Reading a minibinder against a PilZ-domain protein, one mutant at a time

The target is the cyclic di-GMP receptor atypical PilZ domain-containing protein from unclassified Betaproteobacteria; PilZ domains are known for binding the bacterial second messenger cyclic di-GMP. Every structure and every binding outcome below is computed from models, not measured, so whether any of these designs really binds is unknown.

Target sequence: MARRAWRNMAINCYPETMSESGISLHARLPLAWAATHAFPQPLLAEWMHGNLVCLQALAALESHEKEIDASATGEHAAGRVEAKVDLLLQLVGELMRKQQPSLPSVEVMLAAHEVIWDAAAPIAAGSEGVLTLFLSPRLHWPLTLPVHITGAQGTKVHAKLIHLSEDVQEWLERTLFRYHRRALHSRPR

Starting binder, 65 residues: SGKYKYLYIGFSPEEIAESQREWFELAAGARELVAKLTSGMSKERQRRVLEEFDRESQKIFDELF

Computed backbone of the complex, before any changes:
């Protein structure tokens, strides 16, 4: 029952996504595109593992923030563990930023099975390749998303997400759901 | 830093040791994540990044304990 009411409210709050009938993330995000002619299985496996770790780390980071926000009592044992995780994730983020300067940020729509972004140059429909995408400035850790280009509308390139493993697909959907809930509460971080 | 010192006020030596062990387990996981993220680099560049992780991780440990 609560899930149905939430879906109805989400649809009403985001009319621009009504045609997809789903939950989506809309943000300016660092993004890069690279065309490829092939997706070898070992490379896909490596990307899916990295994607899974990224999405799980984002979920853990978000859970850590909710625990801090909900704790009115101050310090206790859980806070000490989560402080250590936060310090280590900040360190990882700083090291990765030094190795890979931020990509230009563009407007992105990311949904369970598709992505739309402002591309710097035209990309032909039917092309395939890889998007590198950074979901959070607090964790500079890329998602690597294989895509099939379905078309364009102006500068907006439309693509389908392809070759996602079942576990990555599930965690992506959980992440989209969490970000959608944050938008409904209007509490940016 | 001063903000982490108060986390261990009143802890027994055994409780502090358990917290240090927890840190090393967490840091090992984070190190493995760095290794994965840098797997596309040259071996020399990856080695330098992991060494920097180890140095900075040790500094944080010293601030906590």
């Amino acid at each position: 029952m609560a899930r149905r009411a939430w879906r109805n409210m989400a649809i009403n709050c985001y009319p621009e996504t009504m045609s997809e009938s789903g939950i989506s993330l809309h943000a300016r995000l660092p993004l890069a595109w690279a065309a490829t002619h092939a997706f070898p299985q070992p490379l896909l496996a490596e990307w899916m593992h990295g994607n899974l770790v990224c999405l799980q780390a984002l979920a853990a980071l978000e859970s850590h923030e909710k625990e801090i926000d909900a704790s009115a009592t101050g310090e206790h044992a859980a806070g000490r563990v989560e402080a250590k995780v936060d310090l280590l994730l900040q360190l990882v983020g700083e090291l990765m930023r030094k190795q890979q300067p931020s990509l230009p940020s563009v407007e992105v729509m990311l949904a369970a099975h598709e992505v739309i972004w402002d591309a710097a140059a035209p990309i032909a429909a039917g092309s395939e390749g890889v998007l590198t995408l950074f979901l959070s400035p607090r964790l500079h850790w890329p998602l690597t998303l294989p895509v099939h280009i379905t078309g364009a509308q102006g500068t907006k390139v439309h693509a389908k997400l392809i070759h996602l493993s079942e576990d990555v697909q599930e965690w992506l959907e959980r992440t989209l759901f969490r970000y959608h809930r944050r938008a409904l509460h209007s509490r940016p971080r | 830093s001063g903000k982490y010192k108060y986390l261990y006020i009143g802890f027994s030596p055994e409780e502090i040791a358990e917290s240090q062990r927890e840190w090393f387990e967490l840091a090992a996981g984070a190190r493995e994540l760095v290794a994965k993220l840098t797997s596309g680099m040259s071996k020399e560049r990856q080695r330098r990044v992991l060494e920097e992780f180890d140095r900075e991780s040790q500094k944080i440990f010293d601030e906590l304990f």

The starting binder is a loop-like N-terminal stretch followed by two helices joined by a short loop. It lies mainly along the target's helical stretch from Arg80 to Gln99. In the N-terminal stretch, the binder's Tyr8 and Phe11 rest on target Arg80. Helix 1 runs over Lys84, Leu88 and Val92 towards Met96 and Trp141, with Trp23, Leu26, Leu33 and Leu37 among its contacts. Helix 2 covers Leu87, Leu91 and Leu95 through Phe53, Glu56, Ile60 and Leu64. Each mutant below is built on the best design so far, the incumbent, and compared with it.

The first mutant carries Glu22 to Ala and Arg45 to Val. When both are introduced, the complex with the target is predicted to be far weaker, so the start remains the incumbent. In helix 1, Glu22 touches target Val81 and forms a salt bridge with Lys84; in helix 2, the Arg45 side chain hydrogen-bonds to Gln99, including its backbone. The model settles on no reliable arrangement for the mutant, so its new contacts are unknown. One likely factor is that neither Ala nor Val can replace the charged and polar contacts.

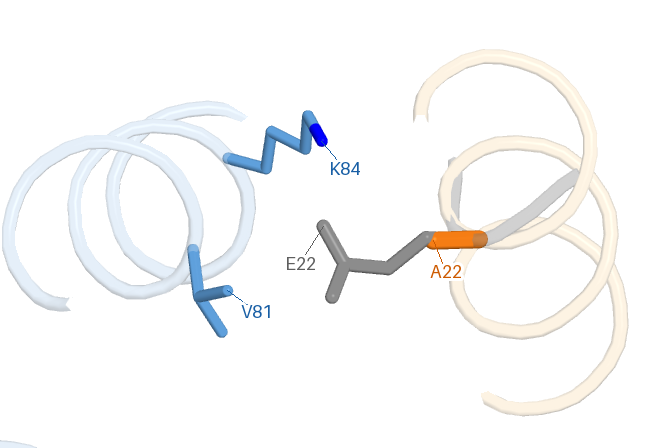
Close-up of Glu22 to Ala near target Val81 and Lys84, with the old side chain in gray, the new one in orange and the target's residues in blue. In every panel, a dashed line is a polar contact in that particular model; the discussion ignores those that don't recur across predictions.

The next mutant combines Ala17 to Glu with Ser19 to Glu, both in helix 1. Their computed effect on target engagement is an improvement over the incumbent, and both are carried forward. Residue 17 has no steady target contact before or after. Ser19 hydrogen-bonds to Lys84 through both side chain and backbone; Glu19 instead forms salt bridges with Arg80 and Lys84. A negative side chain facing two positive ones plausibly helps, though the pair was not separated.

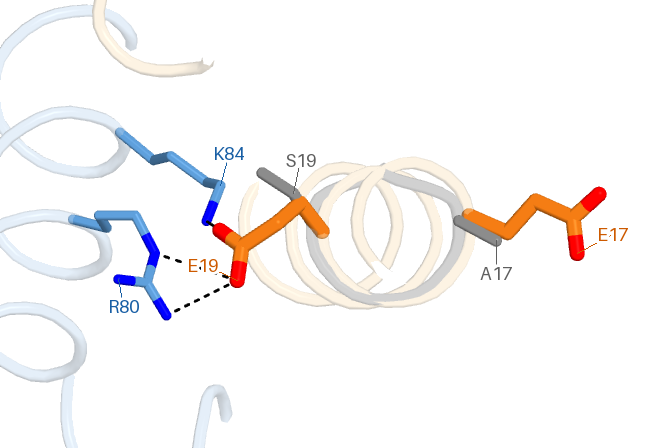
Close-up of Ser19 to Glu and Ala17 to Glu, with target Arg80 and Lys84 drawn.

Now Phe24 to Asp and Lys36 to Ala, again in helix 1. With these changes, the binder may well bind the target more avidly, by prediction, and the mutant becomes the incumbent. Residue 24 makes no steady target contact in either form. Lys36 packs against target Val53, and the much smaller Ala36 still does. Ala probably suits this nonpolar neighbor without bringing a charge beside it. Elsewhere, the binder's Lys3 gains a salt bridge with Asp86, so the credit cannot be assigned to one change.

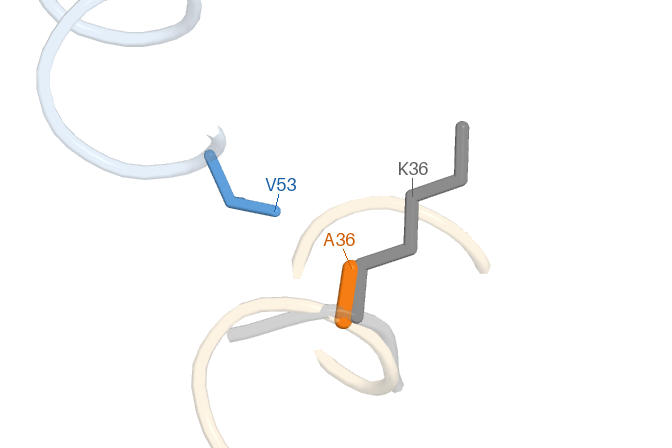
Close-up of Lys36 to Ala beside target Val53.

Trp23 to Ser and Ala36 to Ile come next. Here's what the pair does to this binder in the model: it lowers affinity, and the incumbent stays. Trp23 lies across Lys84, Leu87 and Leu88; Ser23 keeps only Lys84, adding a hydrogen bond to it. Ile36 leaves Val53 for His49. The loss of a broad nonpolar surface over the two leucines is a likely contributor, but Ile36 may share the blame.

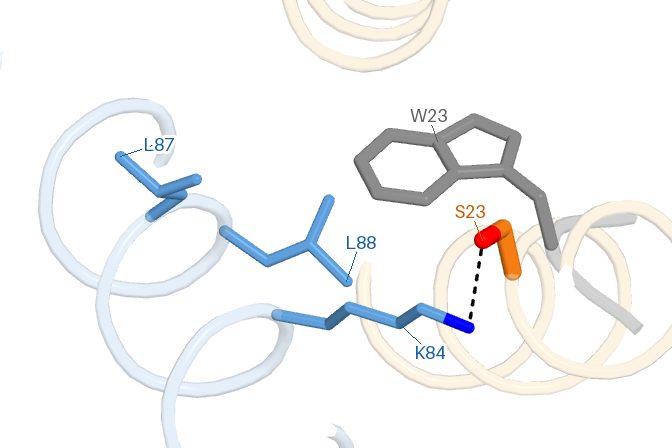
Close-up of Trp23 to Ser, with target Lys84, Leu87 and Leu88 drawn.

The following mutant has Glu19 to Gln and Arg45 to Phe. Computed for this pair: far weaker binding to the target, so neither change is kept. Glu19 holds salt bridges with Arg80 and Lys84, while the Arg45 side chain hydrogen-bonds to the backbone of Gln99. Again, no dependable arrangement emerges for the mutant. Gln is nearly the size of Glu but uncharged, so losing the salt bridges may matter; the part played by Phe45 is unresolved.

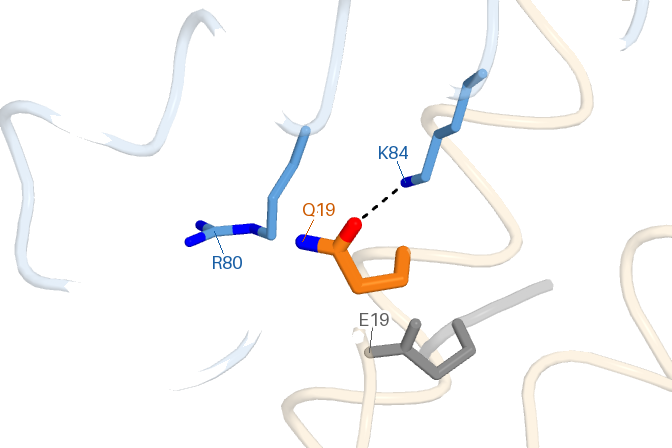
Close-up of Glu19 to Gln, with target Arg80 and Lys84 drawn.

Leu33 to Trp, in helix 1, is paired with Gly40 to His, in the loop between the helices. In silico, these changes should lower affinity for the target, and the incumbent is retained. Leu33 packs on Ala57 and Val92. Trp33 keeps Ala57, loses Val92 and reaches Trp6, Ala60 and Leu89. His40 gains contact with Trp141, but the hydrogen bond from Leu37's backbone to that residue disappears. More contacts do not mean a better prediction here; Trp's bulk may be a poor fit.

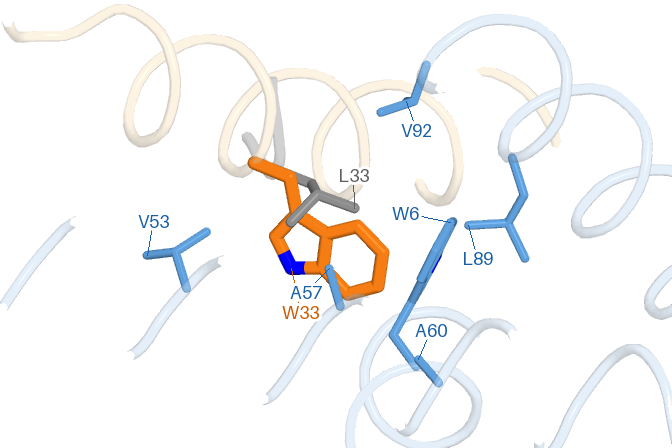
Close-up of Leu33 to Trp among target residues Trp6, Val53, Ala57, Ala60, Leu89 and Val92.

Next are Tyr8 to Phe, in the N-terminal stretch, and Phe65 to His, at the C-terminus. When they are introduced, the complex with the target is predicted to be tighter, and both stay. Phe8 keeps the contacts Tyr8 made with Arg80 and Lys84; residue 65 touches nothing steadily in either form. Tyr8 has no hydrogen bond to the target in the incumbent, so dropping its polar hydroxyl perhaps costs little. The contacts do not otherwise account for the gain.

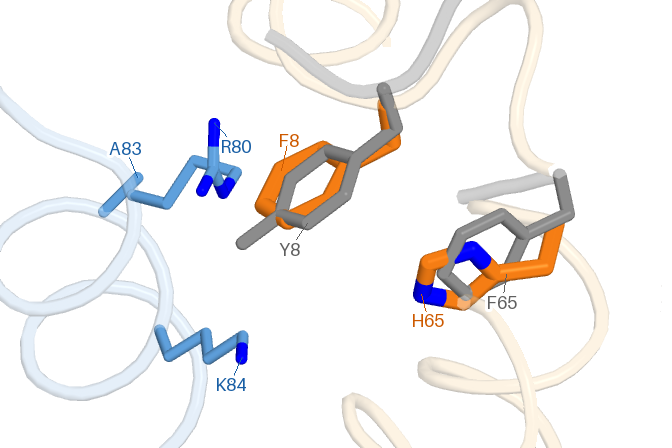
Close-up of Tyr8 to Phe and Phe65 to His, with target Arg80, Ala83 and Lys84 drawn.

Three changes arrive together in the N-terminal stretch: Ser1 to Arg, Tyr4 to Gln and Phe8 to Val. Their computed effect on target engagement is a large reduction relative to the incumbent, which stands. Tyr4 packs on Ala83, Asp86 and Leu87 and hydrogen-bonds to Asp86; Gln4 holds none of these. Val8 likewise loses Arg80 and Lys84, and the neighboring Lys3, Leu7 and Phe11 lose contacts too. Removing two aromatic rings probably loosens this end, although the three changes cannot be ranked.

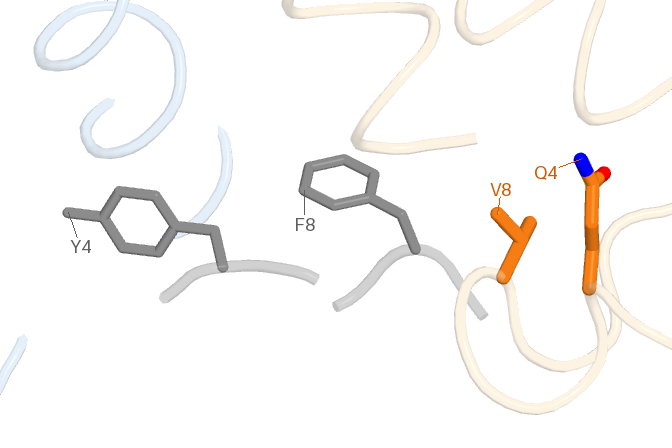
Close-up of Tyr4 to Gln and Phe8 to Val, with no target residue close enough to be drawn.

Ile9 to Glu and Met41 to Phe follow. With them, the binder may well bind the target just as before, according to the model, and the incumbent is left unchanged. Residue 9 has no steady target contact in either form. In the loop between the helices, Phe41 packs on Gln99 and Trp141 exactly as Met41 does. Two large nonpolar side chains seem interchangeable here, unless the two changes offset each other.

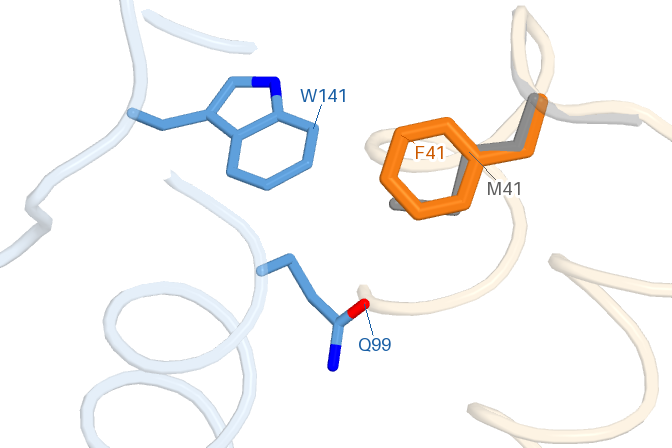
Close-up of Met41 to Phe, with target Gln99 and Trp141 drawn.

Met41 to Phe returns, now with Glu22 to Gln and Lys43 to Pro. Here's what the trio does to this binder, as predicted: it raises affinity, and all three changes are carried forward. Gln22 exchanges the salt bridge with Lys84 for a hydrogen bond and packing. Phe41 again keeps Gln99 and Trp141, and residue 43, in helix 2, has no steady target contact either way. Gln22 remains polar enough to engage Lys84, but no single change can be credited.

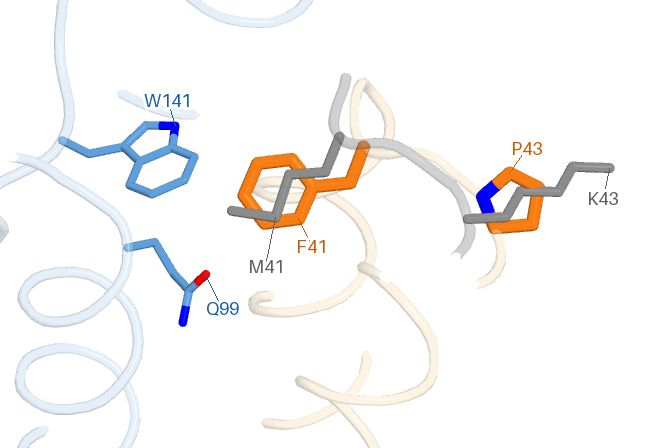
Close-up of Met41 to Phe and Lys43 to Pro, with target Gln99 and Trp141 drawn.

The next mutant pairs Leu7 to Trp with Ala36 to Met. Computed for these changes: far weaker binding to the target, so the incumbent holds. Leu7 packs on His76 and Arg80. Trp7 gains a hydrogen bond to His76 and touches Gly79 and Ala83, but gives up Arg80. Met36 still packs on Val53. Farther along, Leu33 loses Trp6 and Ala57, and Ser39 loses its hydrogen bond to His49. The larger side chains may disturb the fit, but which one does so is unclear.

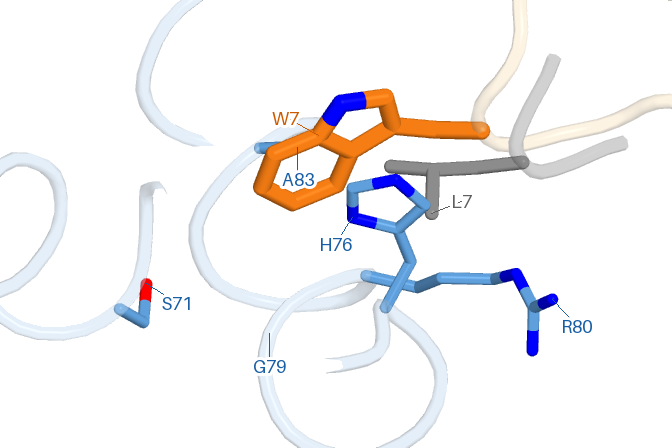
Close-up of Leu7 to Trp among target residues Ser71, His76, Gly79, Arg80 and Ala83.

Leu26 to Trp and Glu56 to Tyr put one new aromatic ring in each helix. In silico, they should lower affinity for the target by a large margin, and neither is retained. Leu26 packs on Lys84 and Val85, and Glu56 on Leu91. No trustworthy arrangement is found for the mutant, so what replaces these contacts is unknown. Extra bulk is a possible cause, at either position or both.

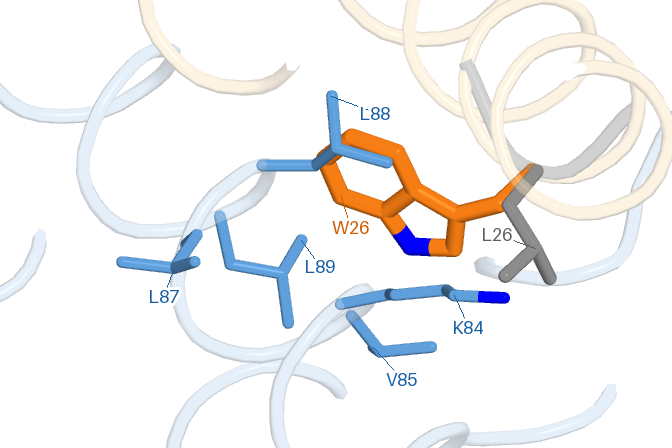
Close-up of Leu26 to Trp among target residues Lys84, Val85, Leu87, Leu88 and Leu89.

Now Phe8 to Leu and Leu37 to Trp. When they are introduced, the complex with the target is predicted to be far weaker, and the incumbent survives. Leu8 loses Arg80 and Lys84. Trp37 keeps Met96 and Trp141 and meets Pro142, but loses Val53 and Leu139. The whole binder shifts, and Lys3 and Tyr4 lose their polar contacts with Asp86. Leu8 is nonpolar but has no aromatic ring, which may be part of the problem.

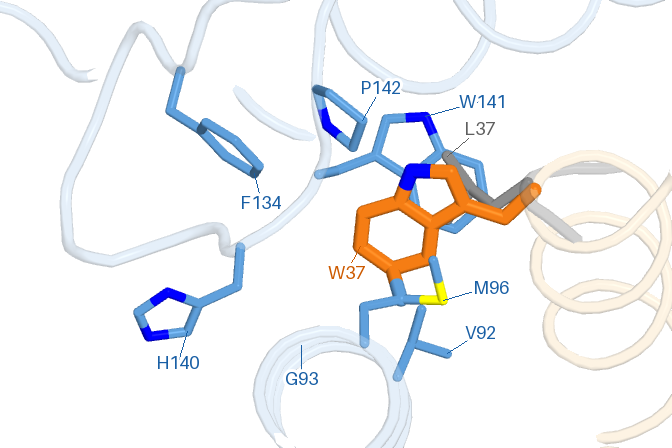
Close-up of Leu37 to Trp among target residues Val92, Gly93, Met96, Phe134, His140, Trp141 and Pro142.

Phe11 to Tyr is joined by Phe41 to Leu. Their computed effect on target engagement is a large reduction relative to the incumbent, so both are dropped. Tyr11 keeps its packing on Arg80 and even adds a hydrogen bond. Leu41, however, only grazes Gln99 and no longer reaches Trp141; Leu33 also loses Trp6, and Ser39 loses His49. The smaller side chain at 41 probably covers too little, though Tyr11 is not cleared.

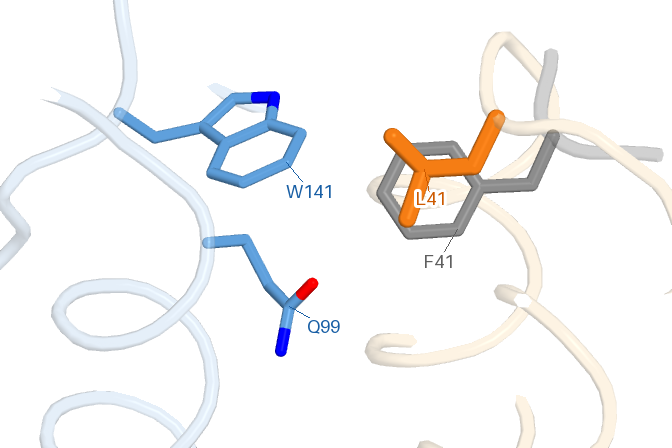
Close-up of Phe41 to Leu, with target Gln99 and Trp141 drawn.

Gln22 to Met and Leu33 to Ala are both in helix 1. With these changes, the binder may well bind the target much less avidly, the model suggests, and the incumbent remains. Met22 still packs on Lys84 but loses the hydrogen bond. Ala33 gives up Trp6, Ala57 and Val92 and touches Trp141 instead. Ala is likely too small to fill Leu33's place, while Met22 may add to the loss.

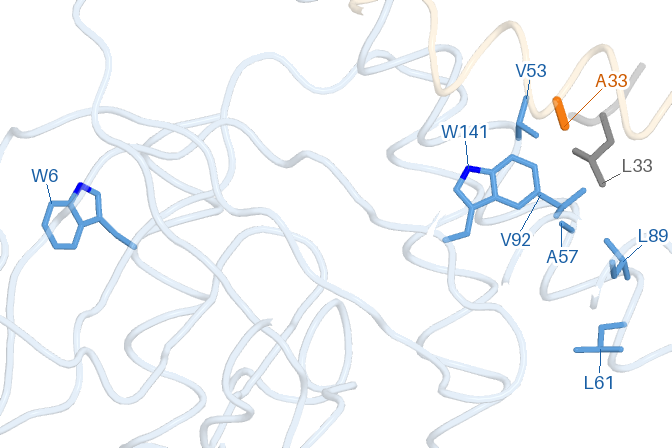
Close-up of Leu33 to Ala among target residues Trp6, Val53, Ala57, Leu61, Leu89, Val92 and Trp141.

Glu19 to Lys and Glu32 to Ala each remove a negative charge from helix 1. Here's what they do to this binder in prediction: they lower affinity greatly, and the incumbent is kept. Glu19's salt bridge with Lys84 vanishes. Glu32 packs on Arg3 and Arg4, and its side chain hydrogen-bonds to the backbone of Arg4; Ala32 has no steady contact. Losing negative charge beside a positively charged surface plausibly hurts, with the two shares unknown.

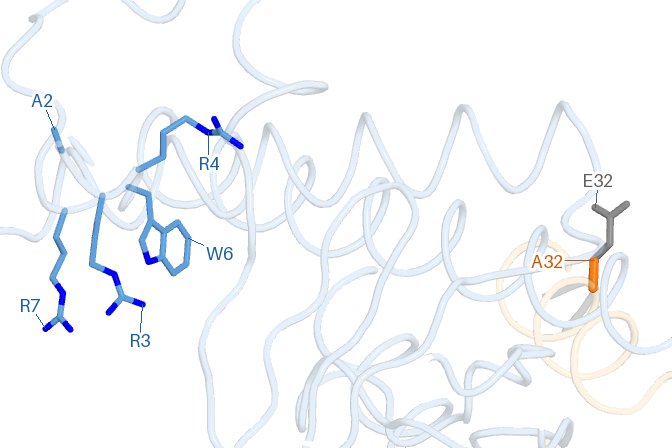
Close-up of Glu32 to Ala among target residues Ala2, Arg3, Arg4, Trp6 and Arg7.

Another mutant combines Phe8 to Tyr, Glu25 to Arg and Ala27 to Arg. Computed for this trio: far weaker binding to the target, so the incumbent is unchanged. Tyr8 still packs on Arg80 and Lys84, and Arg27 still packs on Leu88. Glu25 only skims Met1 and Ala2, and Arg25 has no steady contact. The contacts explain little; added positive charge near a target surface rich in Arg and Lys may be unfavorable.

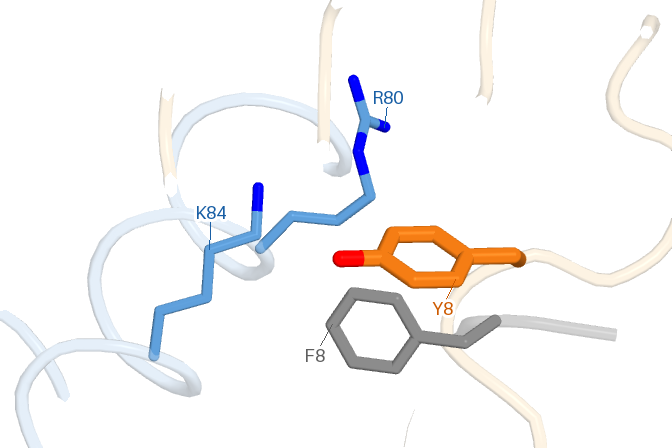
Close-up of Phe8 to Tyr, with target Arg80 and Lys84 drawn.

That leaves the mutant with Glu22 to Gln, Met41 to Phe and Lys43 to Pro as the overall best. It also carries Ala17 to Glu, Ser19 to Glu, Phe24 to Asp, Lys36 to Ala, Tyr8 to Phe and Phe65 to His, and is predicted to bind far better than the start.

Final binder sequence: SGKYKYLFIGFSPEEIEEEQRQWDELAAGARELVAALTSGFSPERQRRVLEEFDRESQKIFDELH

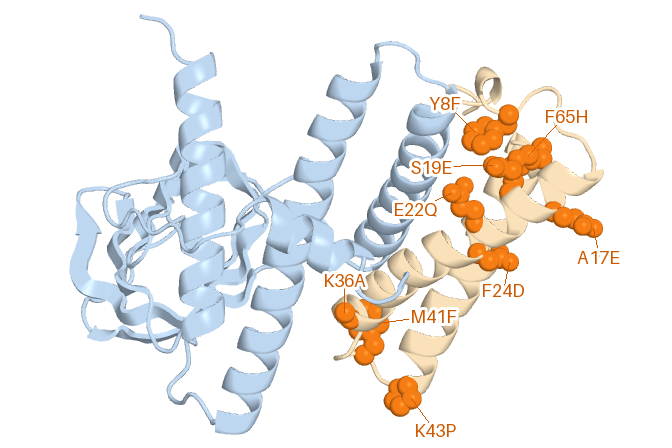
The whole final complex, with the target in pale blue, the binder in pale orange and the side chains that differ from the start as orange spheres.

What does this target want from a binder? At the Arg80 and Lys84 end, the predictions favor a negative side chain at 19: Glu came in with a gain, while Gln and Lys each appeared in a much weaker mutant. Position 22 seems to want a polar side chain that can engage Lys84, with Gln in the best design and Ala and Met in poor ones. Position 8 favors an aromatic ring, Phe above all, and Tyr4 beside it appears worth keeping for Ala83, Asp86 and Leu87.

Along the middle, the predictions favor broad nonpolar cover from Trp23 and medium-sized Leu at 26, 33 and 37. At 33, both larger Trp and smaller Ala coincided with losses. Position 36 favors small Ala near Val53; Ile and Met did worse in company. Position 41 wants a large nonpolar side chain, Phe or Met rather than Leu, against Gln99 and Trp141. Glu32 looks valuable beside Arg3 and Arg4, and helix 2's contacts with Leu87, Leu91 and Leu95 are best left intact.

What to avoid, then, is losing negative charge near the target's Arg and Lys residues, or forcing bulk into places that Leu or Ala already fills. Most changes were tested in company, so these are leanings of the model, best checked one change at a time.